Client: The target is F0F1 ATP synthase subunit epsilon from Spiroplasma.

Target sequence: MQLTKLKIITPDEIYIDDLEVEYVNVRTADGQITVYANHSPVVSTLLIGDMKYEINGVIKYIHLHRGIIQVSKDQVKILTQRLYEVNEKGQRIKK

Starting nanobody, numbered sequentially along the chain: EVQLVESGGGLVQPGGSLRLSCAASGFKFDASLQIGWVRRAPGKGEELVAYIFLIVGITWYADSVKGRFTISADISKNTAYLQMNSLRVEDTAVYYCARSDDIGTKAEDFDYWGQGTLVTVSS

Backbone model:
Amino acid sequence: MQLTKLKIITPDEIYIDDLEVEYVNVRTADGQITVYANHSPVVSTLLIGDMKYEINGVIKYIHLHRGIIQVSKDQVKILTQRLYEVNEKGQRIKK
Amino acid sequence: EVQLVESGGGLVQPGGSLRLSCAASGFKFDASLQIGWVRRAPGKGEELVAYIFLIVGITWYADSVKGRFTISADISKNTAYLQMNSLRVEDTAVYYCARSDDIGTKAEDFDYWGQGTLVTVSS
């Protein structure tokens, strides 16, 4: 199975750096998209809300603030003003 | 043809202020565009000092300039700015306006560069 690389950046840090994931699902101004490896190029602004990604059969959720997503053949880059981890129900994970 | 033209450099005493401008042509500022300011001092490599993602308004500053420099843009004038306050001798450099087609976090991530404007901070 072919994976894509996820990078998530805030102004303060690189939160996730080149993590190989099965897919990324995110809400954009142009719609909600699911990105697998070899997805067509996309550049869009983020809607405030939850994204998810899957690694080794485990789904992780992150609440994203305003930002930008850039999708290329082998990478998904997200820049967001701030973020926090959430569970499937969108509740912040306090750890 | 993509062009970036910097202006506003010059000689200034320590503690002074300068405002650099970057006039863009051949493209329009849009939501995904990242503009940065990079400086090159004698004997040092290139240092990204600030960037802005225009429409979303996300900005970043290097620790060496945080609190003293402010990046901004006027989308209607297709122009970006760097307000430099409380200038120090260490700020002496050629300042370049740059554009990235990607999310850039360091100088080499920027694809299009202007010719630069010299800022000299000297007593």

Consultant: The structures and the direction of every binding change are computed predictions, with no measurement to confirm them.

Client: The first trial is K28T, in the binder's CDR1. How does it fare?

Consultant: Predicted affinity increases, so K28T is carried forward. Neither the long, positively charged lysine nor the small, neutral threonine keeps a steady contact with the target, so the contacts don't explain the gain.

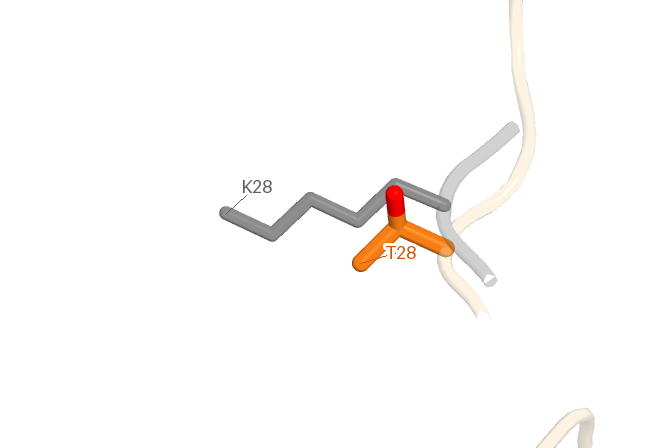
The K28T site, with the old side chain gray and the new one orange; target residues, blue in close-ups, are too distant to appear here. Here and below, any dashes link polar atoms that lie close in one sampled model; only those that persist from model to model count as bonds in the text.

Client: What about I58L in CDR2?

Consultant: The modelled interaction gets much weaker. The binder's I58 rests against target residues P11, L79, T80 and Q81, whereas the leucine variant has no reliable placement. The two side chains are equal in size and both hydrophobic, so shape probably matters here: isoleucine branches closer to the backbone.

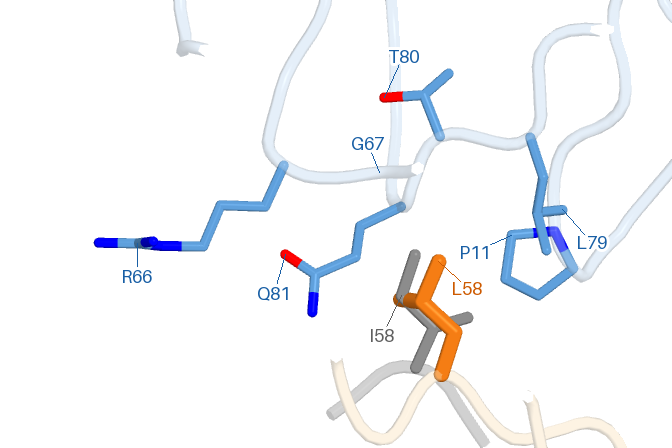
I58L beside target residues P11, R66, G67, L79, T80 and Q81.

Client: And the same swap in CDR3, I103L?

Consultant: It underperforms the best design so far in silico. Isoleucine lies against the target's K77 and L79. Leucine keeps both, adds Q70 and I78, and makes backbone hydrogen bonds to Q70 and K77. Elsewhere, binder I55 gains target I68, while binder V56 loses target T45. That shift in CDR2 may be a cost, but the contacts give no clear explanation. Touching more residues need not improve a design.

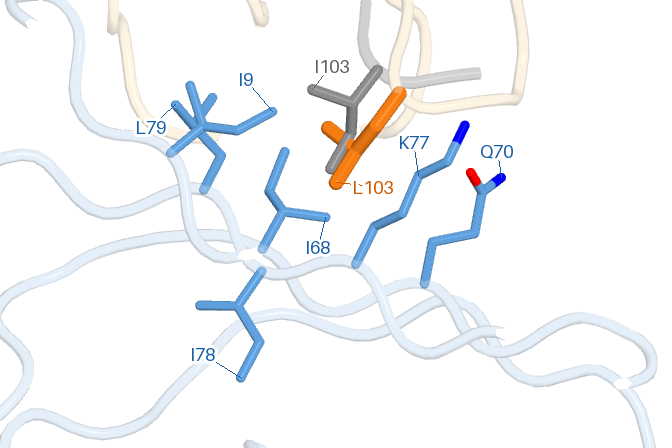
I103L among target residues I9, I68, Q70, K77, I78 and L79.

Client: What happens with I58D?

Consultant: It is computed to be strongly unfavorable. Isoleucine's contacts with the target's P11, L79, T80 and Q81 give way to a complex that cannot be modelled with confidence. Burying a charged aspartate against proline and leucine would probably strip away its water with little in return.

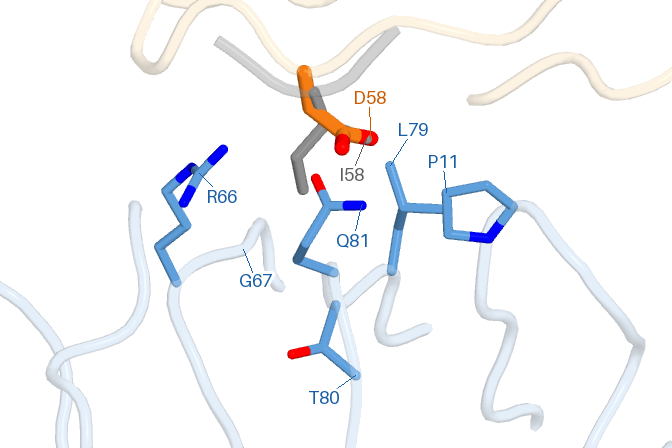
I58D laid onto the earlier design's pose, with target residues P11, R66, G67, L79, T80 and Q81.

Client: How does Y51R in CDR2 do?

Consultant: The modelled interaction gets stronger, and Y51R joins K28T in the best design so far. The tyrosine only grazes the target's P11 and L79, and the arginine has no lasting target contact. Meanwhile, binder I103 gains packing against target I68 and Q70, so the benefit may be indirect, through the way CDR3 settles.

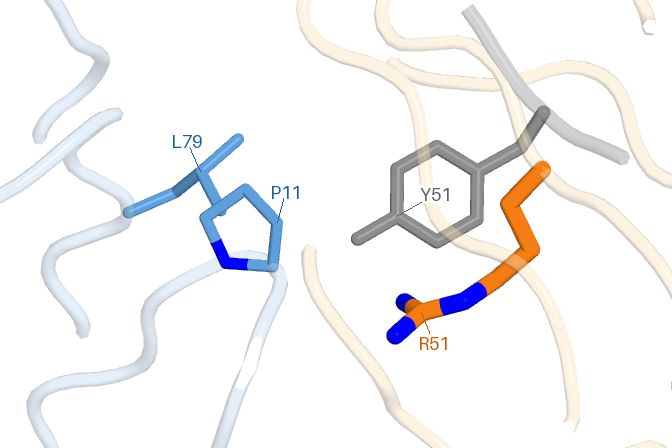
Y51R near target residues P11 and L79.

Client: What does F53I, in the same loop, do?

Consultant: Predicted affinity decreases sharply. The phenylalanine covers I68 and L79, two hydrophobic residues on the target's strands, and with isoleucine no dependable binding arrangement emerges. A smaller, branched side chain presumably cannot replace the broad face of the ring.

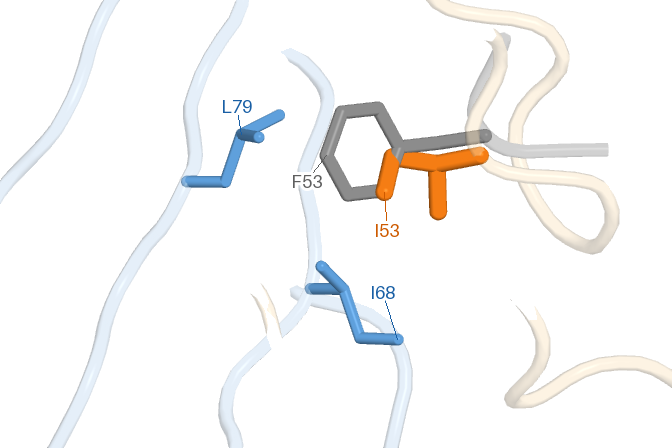
F53I with target residues I68 and L79.

Client: And D101E in CDR3?

Consultant: Predicted affinity is essentially unchanged, so the binder keeps D101. Both residues form a backbone hydrogen bond to the target's Q70, which may be why lengthening the acidic side chain matters so little.

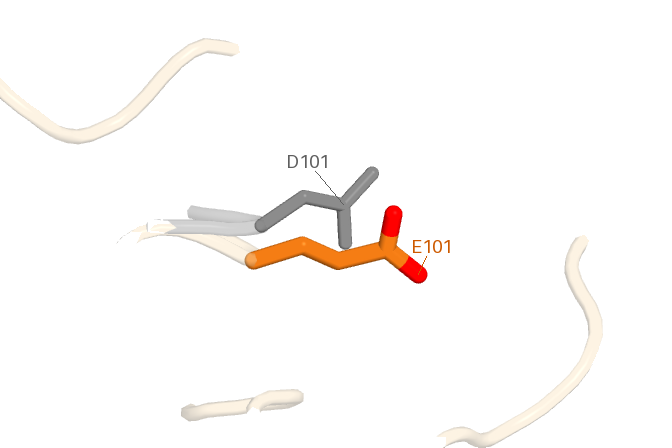
D101E, with no target residue close enough to be drawn.

Client: What about I103E?

Consultant: It underperforms badly in silico. In the best design so far, binder I103 contacts target I68, Q70, K77 and L79, with a backbone hydrogen bond to Q70. The glutamate variant finds no convincing fit. Despite the nearby lysine, this site seems to favor a nonpolar side chain, which can lie along the lysine's hydrocarbon stem.

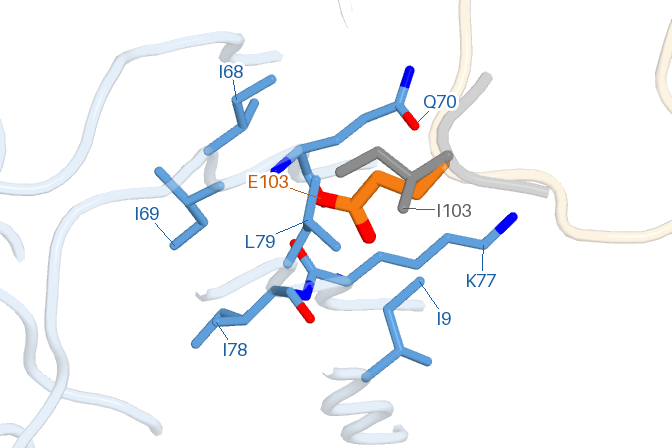
I103E laid onto the earlier design's pose, with target residues including I68, Q70, K77 and L79.

Client: The next trial combines F53Y/D101S/G104T. What is the result?

Consultant: The combination is computed to be favorable, and all three swaps are carried forward alongside K28T/Y51R. Binder Y53 keeps an aromatic ring on target I68 and L79, and binder S101 retains the backbone hydrogen bond to target Q70. At binder position 104, glycine only brushes the target's K77, while threonine packs against K7 and K77 and hydrogen bonds to K77. Its methyl and hydroxyl groups plausibly suit those lysines, but the swaps arrive together, so none can take the credit alone.

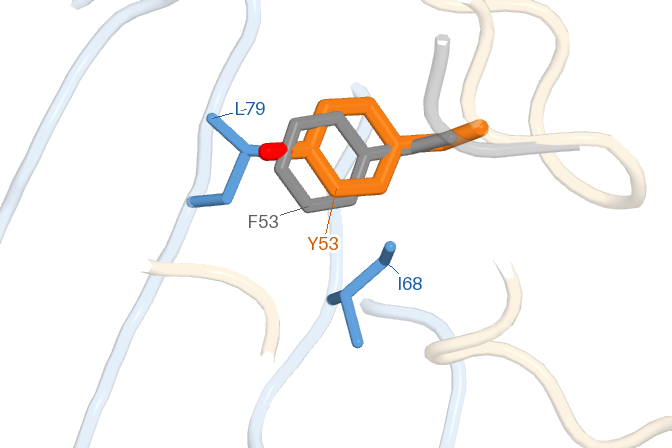
F53Y with target residues I68 and L79.

Client: How about S32H in CDR1?

Consultant: Predicted affinity drops steeply. The serine makes only glancing contact with the target's V43, I68 and Q70, and with histidine the binder's position becomes uncertain. There may be too little room for a ring.

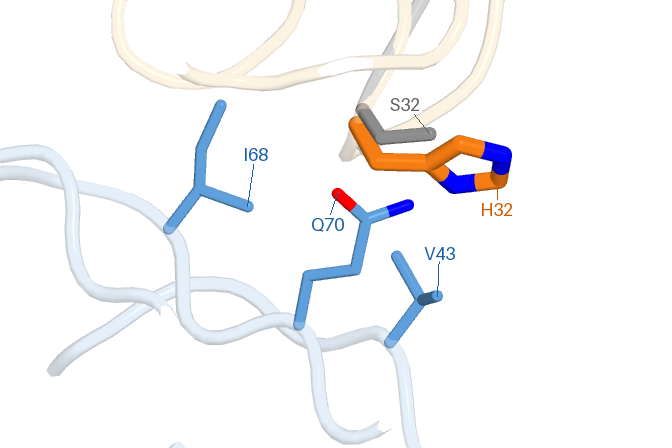
S32H laid onto the earlier design's pose, with target residues V43, I68 and Q70.

Client: And V56Y in CDR2?

Consultant: That swap is computed to be highly unfavorable. The valine nestles against target T45 and I68 and makes a backbone hydrogen bond to target R66. The tyrosine variant yields no trustworthy complex, perhaps because its bulk keeps the loop from coming close enough for that bond.

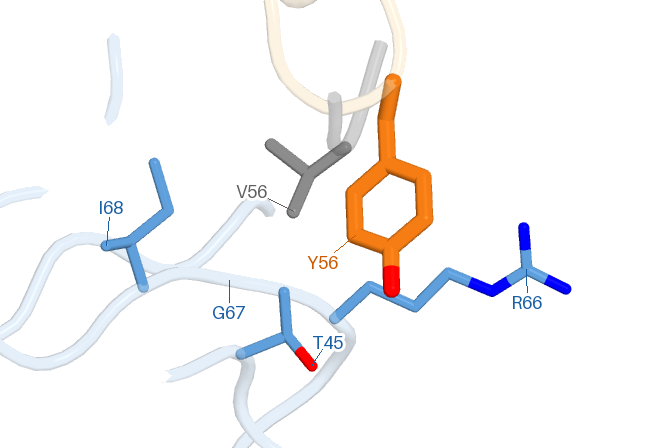
V56Y with target residues T45, R66, G67 and I68.

Client: What does S32L give?

Consultant: A far weaker modelled interaction. The binder adopts a different pose, with leucine against the target's P11, away from the V43, I68 and Q70 that serine skims. Taken with the histidine result, this suggests that the original arrangement needs a small residue at binder position 32.

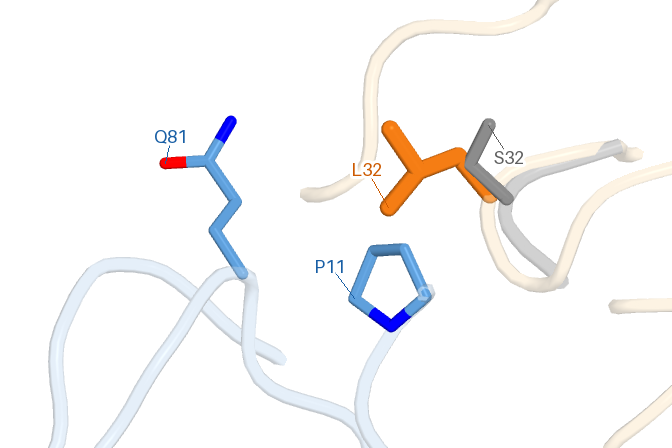
S32L with the old binder laid onto the new pose, showing target residues P11 and Q81.

Client: How does Y53N compare with the best design so far?

Consultant: It underperforms by a wide margin in silico. Tyrosine spans the target's I68 and L79, but the small, polar asparagine reaches only L79. Binder V56 also loses target T45, binder I103 loses target I78, and binder T104 loses its hydrogen bond to target K77. New contacts appear from binder A31, I58 and I103 to target I68, T80 and K77, respectively, but they apparently cannot make up for the ring.

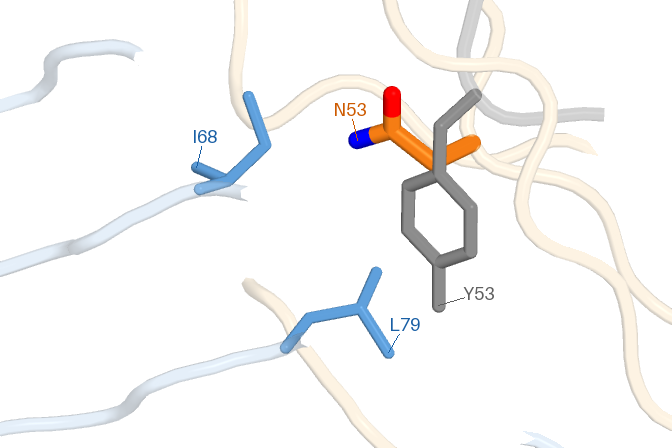
Y53N with target residues I68 and L79.

Client: What about I55H/S101W/I103V, spanning CDR2 and CDR3?

Consultant: Predicted affinity decreases greatly. Binder I55 lightly touches target T45, while histidine has no steady partner. Binder W101 preserves the backbone hydrogen bond to target Q70. The shorter valine at 103 still meets the target's I68, Q70 and K77, but loses I78, L79 and its own backbone bond to Q70. The hydrogen bond from binder T104 to target K77 goes too. Reduced packing at 103 is a plausible cause, though this trial cannot separate the three swaps.

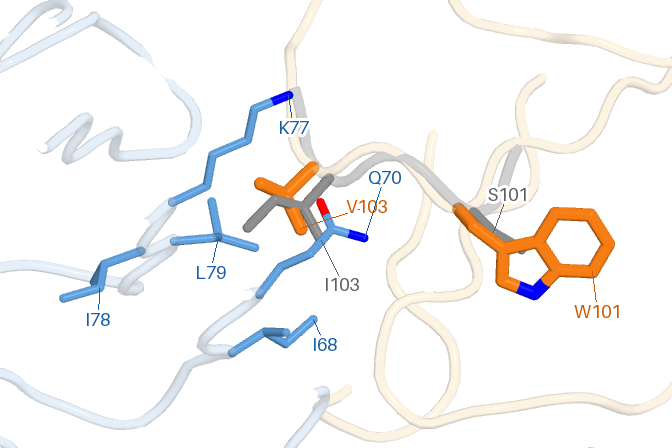
I103V and S101W with target residues I68, Q70, K77, I78 and L79.

Client: What happens with V56I?

Consultant: The modelled interaction gets much weaker, and the pose changes. Valine's contacts with target T45, I68 and R66 are replaced by isoleucine's with target I9, K77, I78 and L79, including a backbone hydrogen bond to K77. Only one carbon is added, so together with V56Y this points to a tight size limit at the original site.

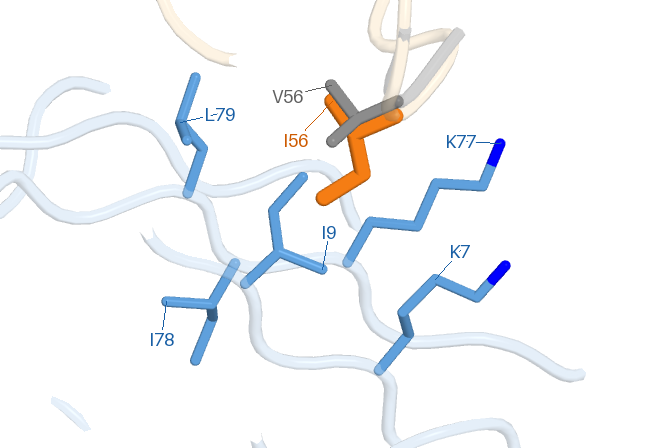
V56I with the old binder laid onto the new pose, showing target residues K7, I9, K77, I78 and L79.

Client: And I58W?

Consultant: It is computed to be very unfavorable. In the best design so far, isoleucine sits against target P11, R66, L79 and Q81; tryptophan trades P11 for G67. Binder I55 picks up target V43, S44 and T45, but binder V56 loses target T45 and its backbone bond to R66. Binder T104 also loses its hydrogen bond to target K77. The large ring probably displaces CDR2. With leucine and aspartate also faring poorly, this site appears to select isoleucine's shape.

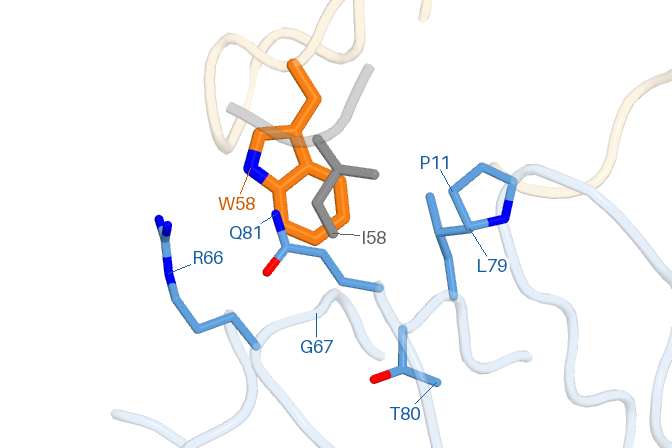
I58W with target residues P11, R66, G67, L79, T80 and Q81.

Client: How does Y53V fare?

Consultant: Predicted affinity falls a long way. Valine touches target I68 and L79, as tyrosine does, and binder V56 gains target G67. However, binder T104 loses both its packing and its hydrogen bond with target K77. Isoleucine, asparagine and valine all do poorly at 53, which suggests that an aromatic ring covers this patch better and may help seat CDR3.

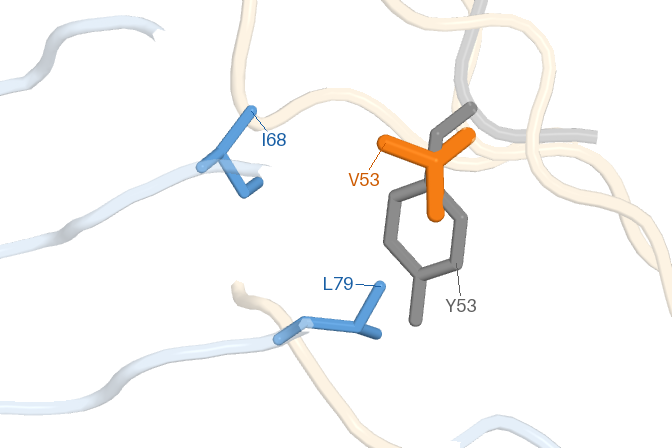
Y53V with target residues I68 and L79.

Client: Which design is best overall?

Consultant: The one carrying K28T/Y51R/F53Y/D101S/G104T. It far outperforms the starting design in silico, and its interface is predicted with confidence.

Its sequence: EVQLVESGGGLVQPGGSLRLSCAASGFTFDASLQIGWVRRAPGKGEELVARIYLIVGITWYADSVKGRFTISADISKNTAYLQMNSLRVEDTAVYYCARSSDITTKAEDFDYWGQGTLVTVSS

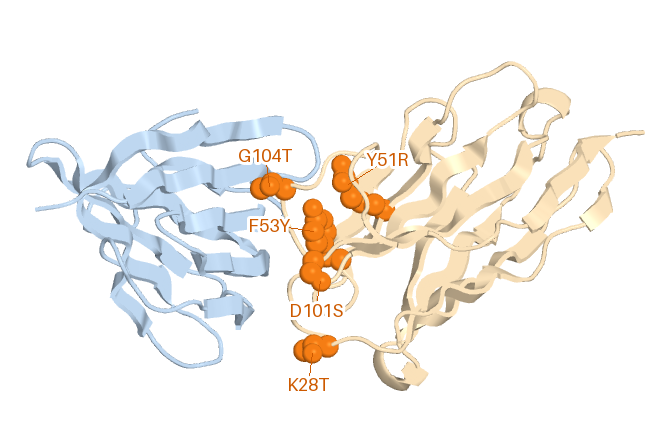
The whole final complex, with the target pale blue, the binder pale orange and side chains that differ from the start as orange spheres.

Client: So what does this target want from a binder?

Consultant: The predictions favor closely fitted hydrophobic side chains over the target's I68 and L79, extending to P11 and T45. On the binder, that means an aromatic ring at 53, valine at 56, and isoleucine at 58 and 103. Backbone hydrogen bonds accompany this packing, from binder V56 to target R66 and from binder positions 101 and 103 to target Q70. Position 101 appears tolerant of aspartate, glutamate or serine.

Around that core, target K77 forms a salt bridge with binder D102 and a hydrogen bond with binder T104. Binder D30, A31 and W60 touch target V43, S44 and P11, respectively, though no trial isolates any of these outer contacts. Binder T28 and R51 are favored without steady contacts of their own.

The predictions argue against enlarging binder residues 32 or 56, removing the ring at 53, or putting an acidic side chain at 58 or 103. They also disfavor tryptophan at 58, and even leucine in place of either core isoleucine.